Scientist: The target is a bacterial protein of the antibiotic biosynthesis monooxygenase family, and the binder is a 79-residue minibinder.

Target sequence: MSDKKLTFEETLTWMKTTDYSGAIGVTARFRVADEYVDEFVALLKDYSPYVLEEEGCLDYSFHRDWQNPNDFWLTEKWASPTILLQHLGPNARKGTKYEGSIPLDKFAAMNIFPDPAAIYKVGL

Starting binder: SGSYEEYLKFSDEEIDKAKEEVENNEEIPEHMKKYIKIALRLLKIGKKNHKKAEEEGDKEAKKKANFIFAMLDVLKDHV

The two are predicted to dock like this:
Amino acid sequence: MSDKKLTFEETLTWMKTTDYSGAIGVTARFRVADEYVDEFVALLKDYSPYVLEEEGCLDYSFHRDWQNPNDFWLTEKWASPTILLQHLGPNARKGTKYEGSIPLDKFAAMNIFPDPAAIYKVGL
Amino acid sequence: SGSYEEYLKFSDEEIDKAKEEVENNEEIPEHMKKYIKIALRLLKIGKKNHKKAEEEGDKEAKKKANFIFAMLDVLKDHV
Repeated sequence: MSDKKLTFEETLTWMKTTDYSGAIGVTARFRVADEYVDEFVALLKDYSPYVLEEEGCLDYSFHRDWQNPNDFWLTEKWASPTILLQHLGPNARKGTKYEGSIPLDKFAAMNIFPDPAAIYKVGL
Repeated sequence: SGSYEEYLKFSDEEIDKAKEEVENNEEIPEHMKKYIKIALRLLKIGKKNHKKAEEEGDKEAKKKANFIFAMLDVLKDHV
């Protein structure tokens, strides 16, 4: 059986329609403009604990690249594709200051070079 | 239609008006106002990068615009 290589857009569509219900992972690299690095770090330190409190969030962390200090690696793990889609929805983090607030606009503004995220099944 | 032509139809002035209309609509829950305004700000960023890609042949701006528009499709499905 031939496996078609999915684009990022196709992977997002797949998450909406798949019958796969197991854990998934996300790995992305952010390249952040010099003038935004401190603001980006502060934002992540404030935001990430709220993401980690979401039901079905198994991992959510940013790591600074050792050799390219403007690069940050995001690693995520979610209990299911549906859970990840809920994380992206308006009702995530209910009752917190980040309810309905995903700082995607800030990430887009600060990121010089957004690469497509790698999205994968966890555990095999 | 191209996958993202619908987003390119909105002027920056229309987007700004939409943000004001959302903010002033007391029937919209506050968390939904925040979510919609984030999407509208993303739309402006995506359009700016698309324009840069078209006018300057900037391939990185093209990638950024496409990523933003893909995220807008996800956000739109929740509204």

What is the site like?

Colleague: It combines helices and loops. The target offers hydrophobic side chains such as Phe8, Leu88, Leu104 and Phe113, a loop around Pro90, and the charges of Lys16 and Asp105. The binder meets them mainly with helices 3 and 4. All structures and outcomes here are computed predictions, untested by experiment. Each design is compared with the baseline, the best one so far.

Scientist: Binder Met71, in helix 4, rests against target Phe8, Leu88 and Leu104. What does Met71Gln do?

Colleague: Predicted affinity falls sharply. Glutamine still reaches Phe8 and Leu104 but loses Leu88. Its polar amide is probably costly to bury among these hydrophobic side chains.

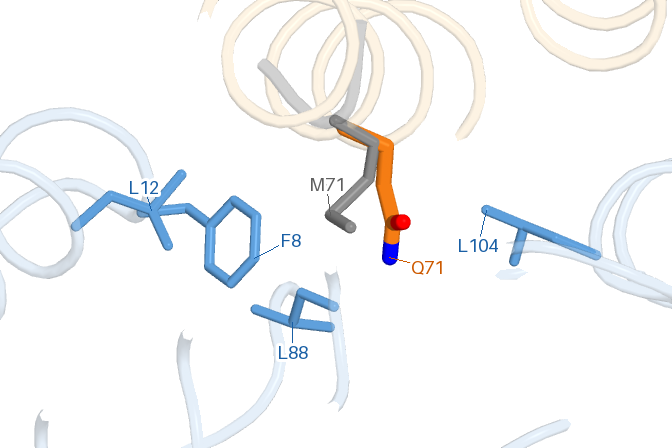
Met71Gln, with the old side chain gray, the new one orange, and target Phe8, Leu12, Leu88 and Leu104 blue. Each close-up shows one of several predicted models, with close polar atoms joined by dashes; the discussion ignores those that don't recur across predictions.

Scientist: In helix 3, binder Leu42 touches target Leu104 and Asp105. How does Leu42Arg fare?

Colleague: It scores far below the baseline. The binder cannot be placed reliably, so the new contacts are unknown. Burying a charge beside Leu104 may cost more than pairing with Asp105 could repay.

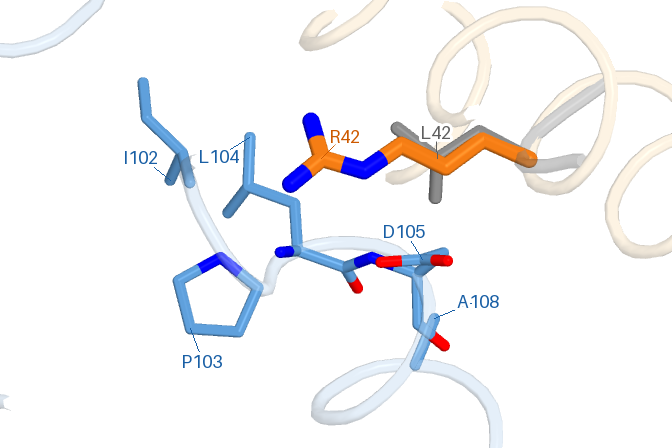
Leu42Arg laid onto the earlier design's pose, near target Leu104, Asp105 and Ala108.

Scientist: And Leu75Asp? That helix 4 leucine only grazes target Leu88 and Leu104.

Colleague: The modelled interface deteriorates badly. Aspartate keeps just a faint contact with Leu88. Even a lightly engaged position may be too sheltered from water for a carboxylate, and aspartate also tends to weaken helices.

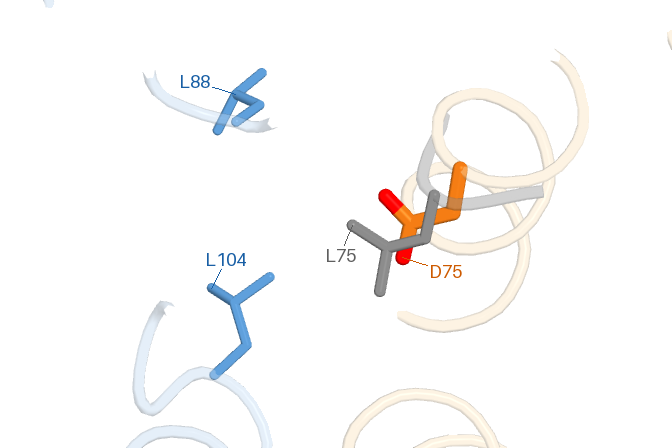
Leu75Asp beside target Leu88 and Leu104.

Scientist: Binder Phe67, in helix 4, lies against target Phe8 and Pro114. What about Phe67Lys?

Colleague: It is a much poorer predicted binder, with no dependable pose to inspect. Presumably a flexible, charged chain cannot replace a flat ring against those nonpolar rings.

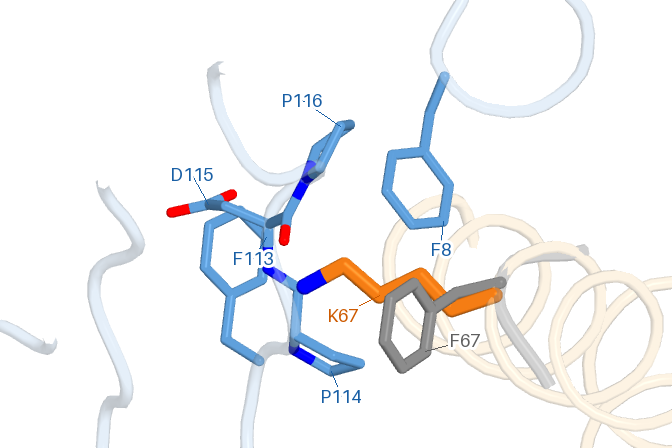
Phe67Lys laid onto the earlier design's pose, near target Phe8, Phe113 and Pro114.

Scientist: Binder Arg41, in helix 3, forms a salt bridge with target Asp105. What happens with Arg41Lys?

Colleague: Predicted affinity is about the same, and the baseline keeps arginine. Lysine lies against Asp105 and preserves the bridge, so either positive group seems to serve in this setting.

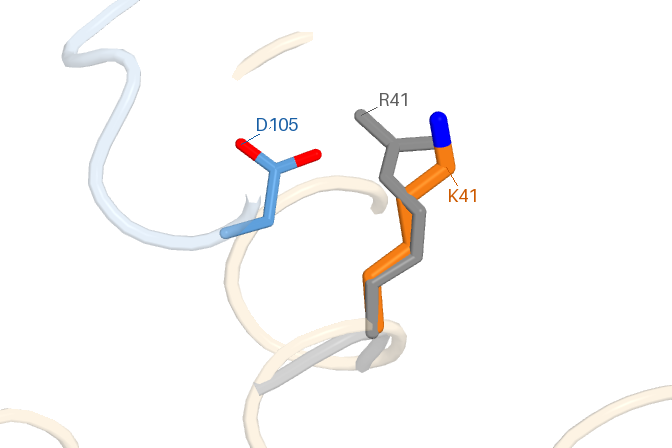
Arg41Lys opposite target Asp105.

Scientist: What of Val74Tyr, where the helix 4 valine meets target Leu12 and Leu88?

Colleague: Predicted affinity is far lower. Tyrosine keeps both contacts, reaches target Lys16 and Leu85, and hydrogen bonds to the Leu85 backbone, while binder His78 loses target Gly89. The added contacts don't explain the drop, though the large ring may crowd its neighbours.

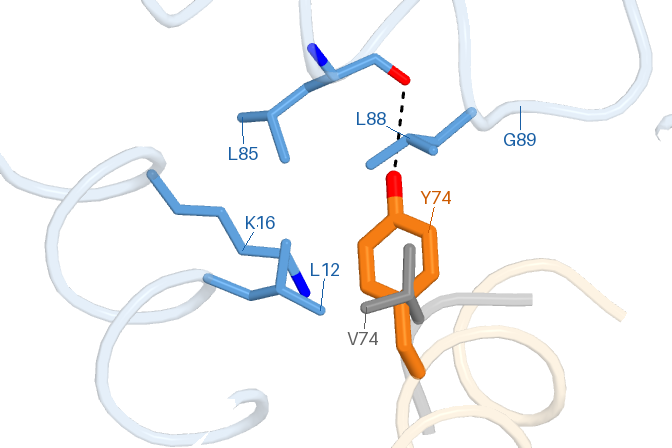
Val74Tyr among target Leu12, Lys16, Leu85, Leu88 and Gly89.

Scientist: Back at binder Leu42, against target Leu104 and Asp105, how does Leu42Ile compare?

Colleague: It scores below the baseline. Isoleucine touches the same residues, so the cause is probably subtler: branching next to the backbone changes the side chain's shape and suits a helix less well.

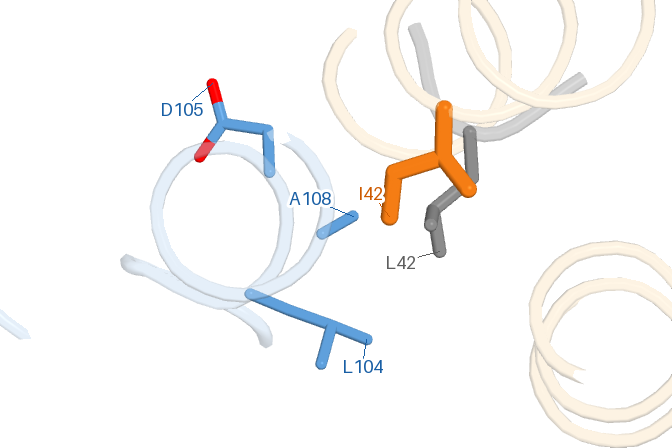
Leu42Ile with target Leu104, Asp105 and Ala108.

Scientist: Binder Met32, in helix 3, sits on target Pro90. What follows from Met32Gln?

Colleague: The modelled interface deteriorates greatly. Glutamine makes no lasting contact with the target, which suggests that the proline ring needs a nonpolar partner here.

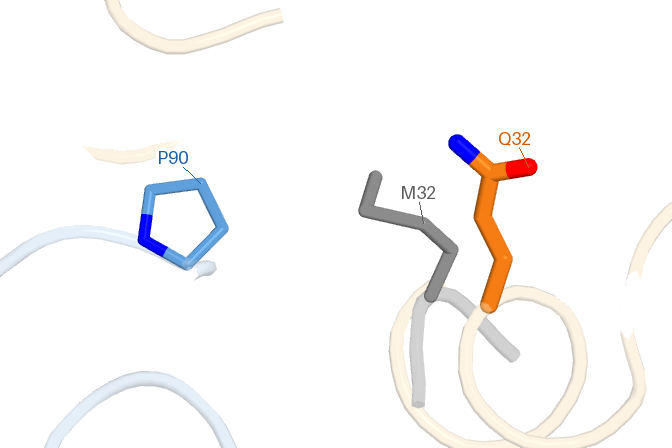
Met32Gln near target Pro90.

Scientist: Asp73Lys reverses a helix 4 charge that just brushes target Lys16. What is the result?

Colleague: Predicted affinity falls. The lysine also just brushes Lys16. Binder Phe67 and Asp77 gain packing against target Leu104 and Lys16 respectively, while binder Tyr35 loses its packing against target Gly100. A weak attraction to Lys16 may have become a repulsion.

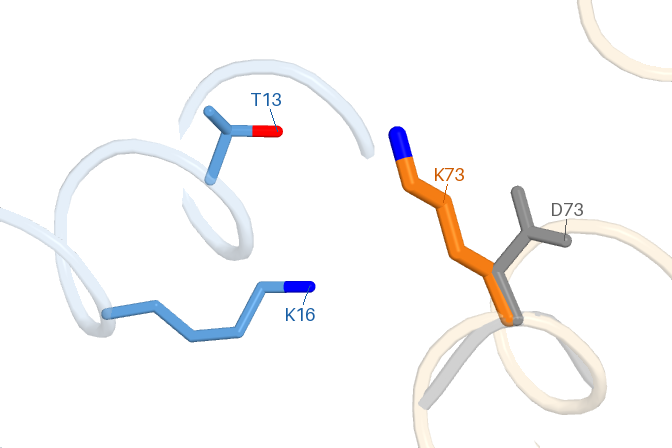
Asp73Lys near target Thr13 and Lys16.

Scientist: Binder Ala53, in helix 3, has no consistent contact with the target. What does Ala53Gly do?

Colleague: Predicted affinity rises, and this design becomes the baseline. Glycine has no consistent contact either, but the pose shifts. Binder Lys34 meets target Ile102, and binder Tyr35 touches and hydrogen bonds to target Glu99, while binder His31 leaves target Pro90, Asn91 and Glu99. Glycine may let the helix settle differently, but no local contact explains the gain.

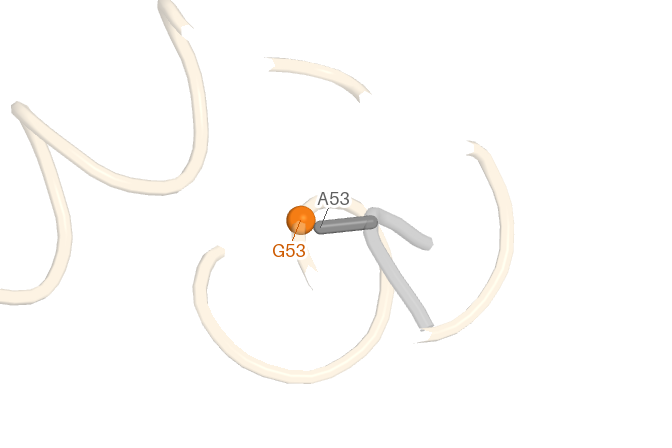
Ala53Gly, with no target residue close enough to be drawn.

Scientist: In this baseline, binder Leu42 touches only target Leu104. How about Leu42Phe?

Colleague: That design scores far below the baseline. The ring adds target Asp105 and Ala108, but binder Ile45 loses Ala108. Binder Tyr35 loses target Glu99, though contacts form around target Pro90. The ring is probably too bulky, and displaces its neighbours.

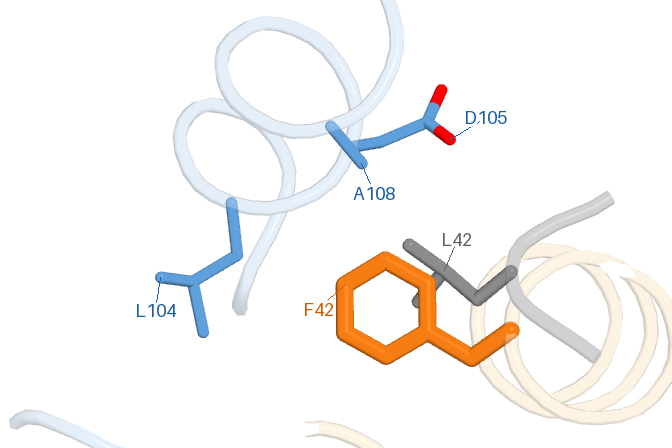
Leu42Phe against target Leu104, Asp105 and Ala108.

Scientist: Binder Phe67 now contacts target Phe8, Phe113 and Pro114. What comes of Phe67Gln?

Colleague: Predicted affinity falls steeply. Glutamine retains only Phe113, and the pose shifts, with binder His31 regaining its contacts as Lys34 and Tyr35 lose their new ones. Like lysine, glutamine seems unable to cover this hydrophobic patch.

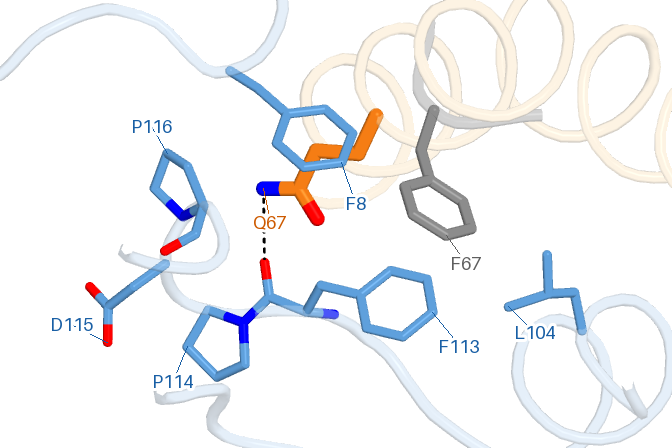
Phe67Gln with target Phe8, Leu104, Phe113 and Pro114.

Scientist: Binder Tyr35, in helix 3, hydrogen bonds to target Glu99 and leans on it and on Ile102. And Tyr35His?

Colleague: It is a poorer predicted binder. Histidine keeps both interactions with Glu99 but loses Ile102, so the larger ring's hydrophobic reach likely matters beyond the hydrogen bond.

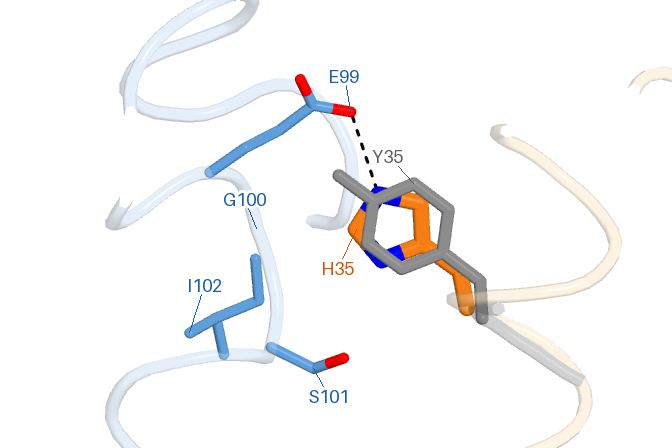
Tyr35His beside target Glu99, Gly100, Ser101 and Ile102.

Scientist: Binder Leu75 now nestles against target Gly89, Pro90 and Ser101. What does Leu75Val give?

Colleague: Predicted affinity is lower. Valine has no stable target contact, although binder Arg41 gains packing against target Asp105. Valine is hydrophobic but apparently too short to reach.

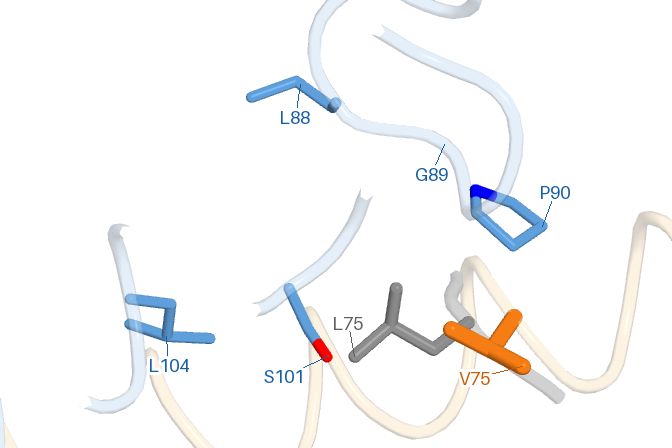
Leu75Val near target Gly89, Pro90 and Ser101.

Scientist: And Leu75Glu, replacing the same leucine against those loop residues?

Colleague: It scores far below the baseline, and the binder's placement is uncertain. Glutamate has the length that valine lacks, so together with aspartate it suggests that negative charge is poorly tolerated here.

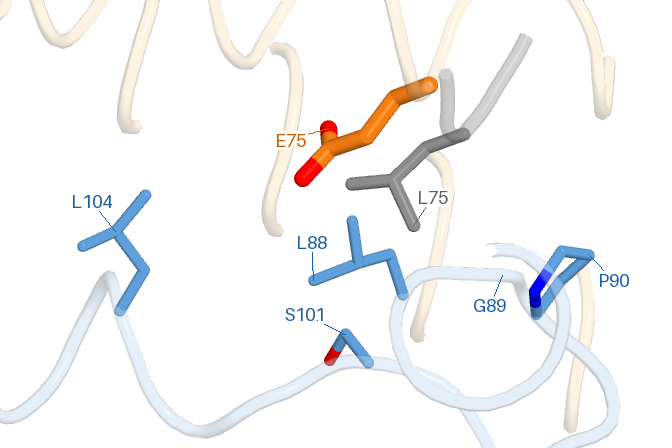
Leu75Glu with target Leu88, Gly89, Pro90, Ser101 and Leu104.

Scientist: Binder Arg41 still pairs with target Asp105. What does Arg41Lys do with Gly53 present?

Colleague: This time predicted affinity is much lower. Lysine keeps the salt bridge and lies against Asp105, but the pose shifts. Binder Tyr35 loses target Glu99 and binder Ile45 loses target Ala108, while binder His31 and Met32 return to target Pro90. The bridge can't explain the result, and tolerance for lysine seems to depend on the rest of the binder.

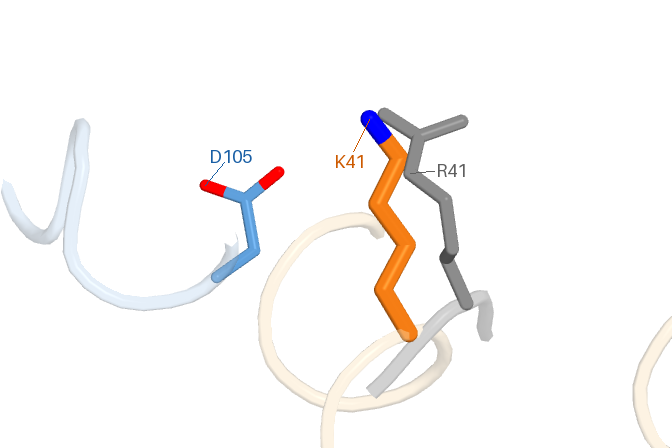
Arg41Lys beside target Asp105.

Scientist: How does Leu42Val fare, at the contact with target Leu104?

Colleague: The modelled interface deteriorates. Valine still touches Leu104, but the binder moves: its His31 and Met32 gain target Pro90, its Leu75 loses that proline, and its Tyr35 leaves target Glu99. As with isoleucine, branching near the backbone probably fits less well.

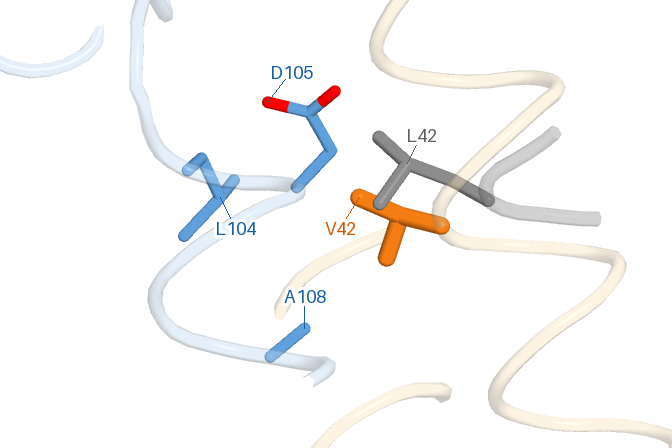
Leu42Val with target Leu104, Asp105 and Ala108.

Scientist: Binder Asn49, in helix 3, scarcely reaches target Asn111. What happens with Asn49Tyr?

Colleague: The modelled interface improves, and the substitution joins Gly53 in the baseline. Tyrosine hydrogen bonds to Asn111 and rests against target Phe113. The pose shifts too, restoring binder His31 to target Pro90, Asn91 and Glu99, while binder Lys34 and Tyr35 give up target Ile102 and Glu99 respectively. The longer side chain likely helps by offering both a ring and a polar tip to a mixed surface.

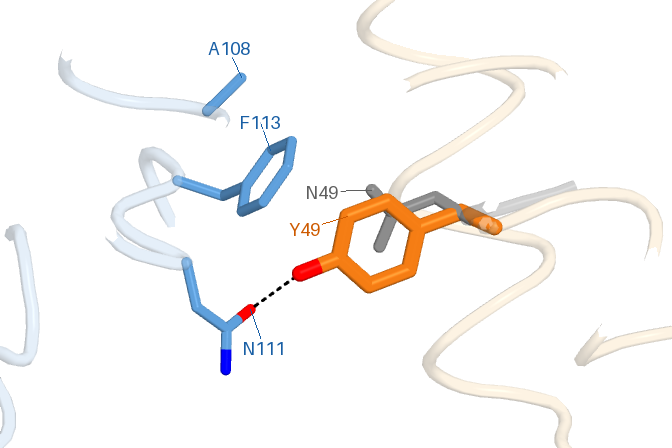
Asn49Tyr near target Ala108, Asn111 and Phe113.

Scientist: Binder Phe67 still meets target Phe8, Phe113 and Pro114. What about Phe67Leu?

Colleague: It is a far poorer predicted binder. Leucine holds only Pro114. Despite some new contacts elsewhere, binder Tyr49 loses Phe113 and binder Met71 loses target Leu88, and binder Asp73 comes near the like charge of target Glu9. Hydrophobicity alone seems insufficient without the broad ring.

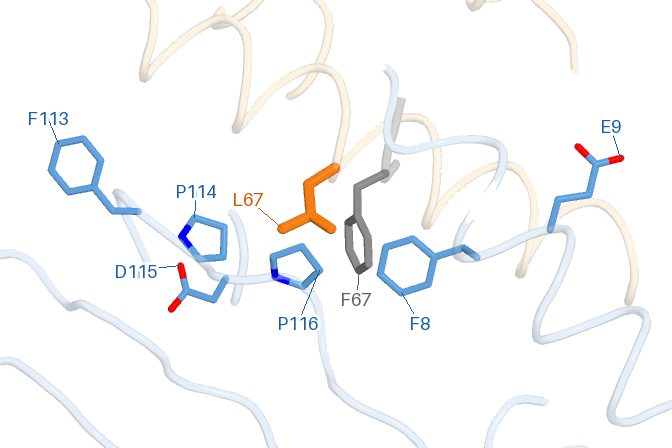
Phe67Leu among target Phe8, Glu9, Phe113 and Pro114.

Scientist: Which design is best overall?

Colleague: The one carrying Ala53Gly and Asn49Tyr. It scores far above the start, and its interface is predicted with confidence.

Final binder: SGSYEEYLKFSDEEIDKAKEEVENNEEIPEHMKKYIKIALRLLKIGKKYHKKGEEEGDKEAKKKANFIFAMLDVLKDHV

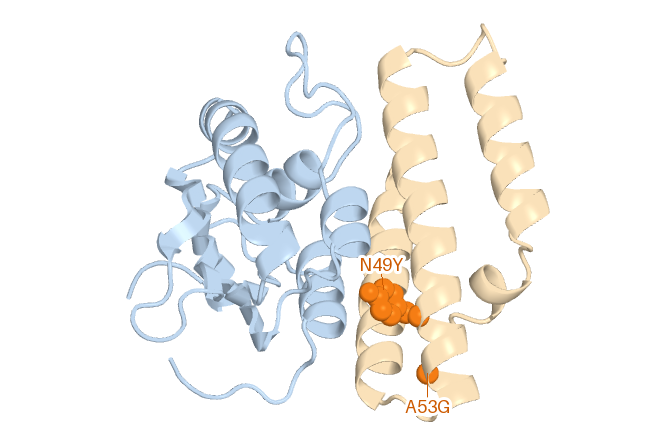
The whole final complex, with the target pale blue, the binder pale orange, and the changes Ala53Gly and Asn49Tyr as orange spheres.

Scientist: So what does this target want from a binder?

Colleague: The predictions favor a closely fitted hydrophobic centre. On binder helix 4, that means an aromatic ring at 67 for target Phe8, Phe113 and Pro114, methionine at 71 and compact valine at 74 by target Leu88, and leucine at 75. On helix 3, they favor leucine at 42 against target Leu104, with methionine at 32 and tyrosine at 35 by the target's Pro90 loop.

Around that centre, they favor binder Tyr49 for target Asn111 and Phe113, and binder Arg41 as the more dependable partner for target Asp105. Binder Gly53 appears to help indirectly. The final model also pairs binder Asp77 with target Lys16 and binder His78 with the target's Leu85 backbone, though no substitution tests either.

The predictions argue against polar or charged replacements at the hydrophobic positions, large rings at binder positions 42 and 74, branching near the backbone at 42, smaller side chains at 35, 67 and 75, and a positive charge at 73. They favor extra reach at the lightly engaged position 49, whereas added bulk at the already packed positions 42 and 74 lowers predicted affinity even as it adds contacts.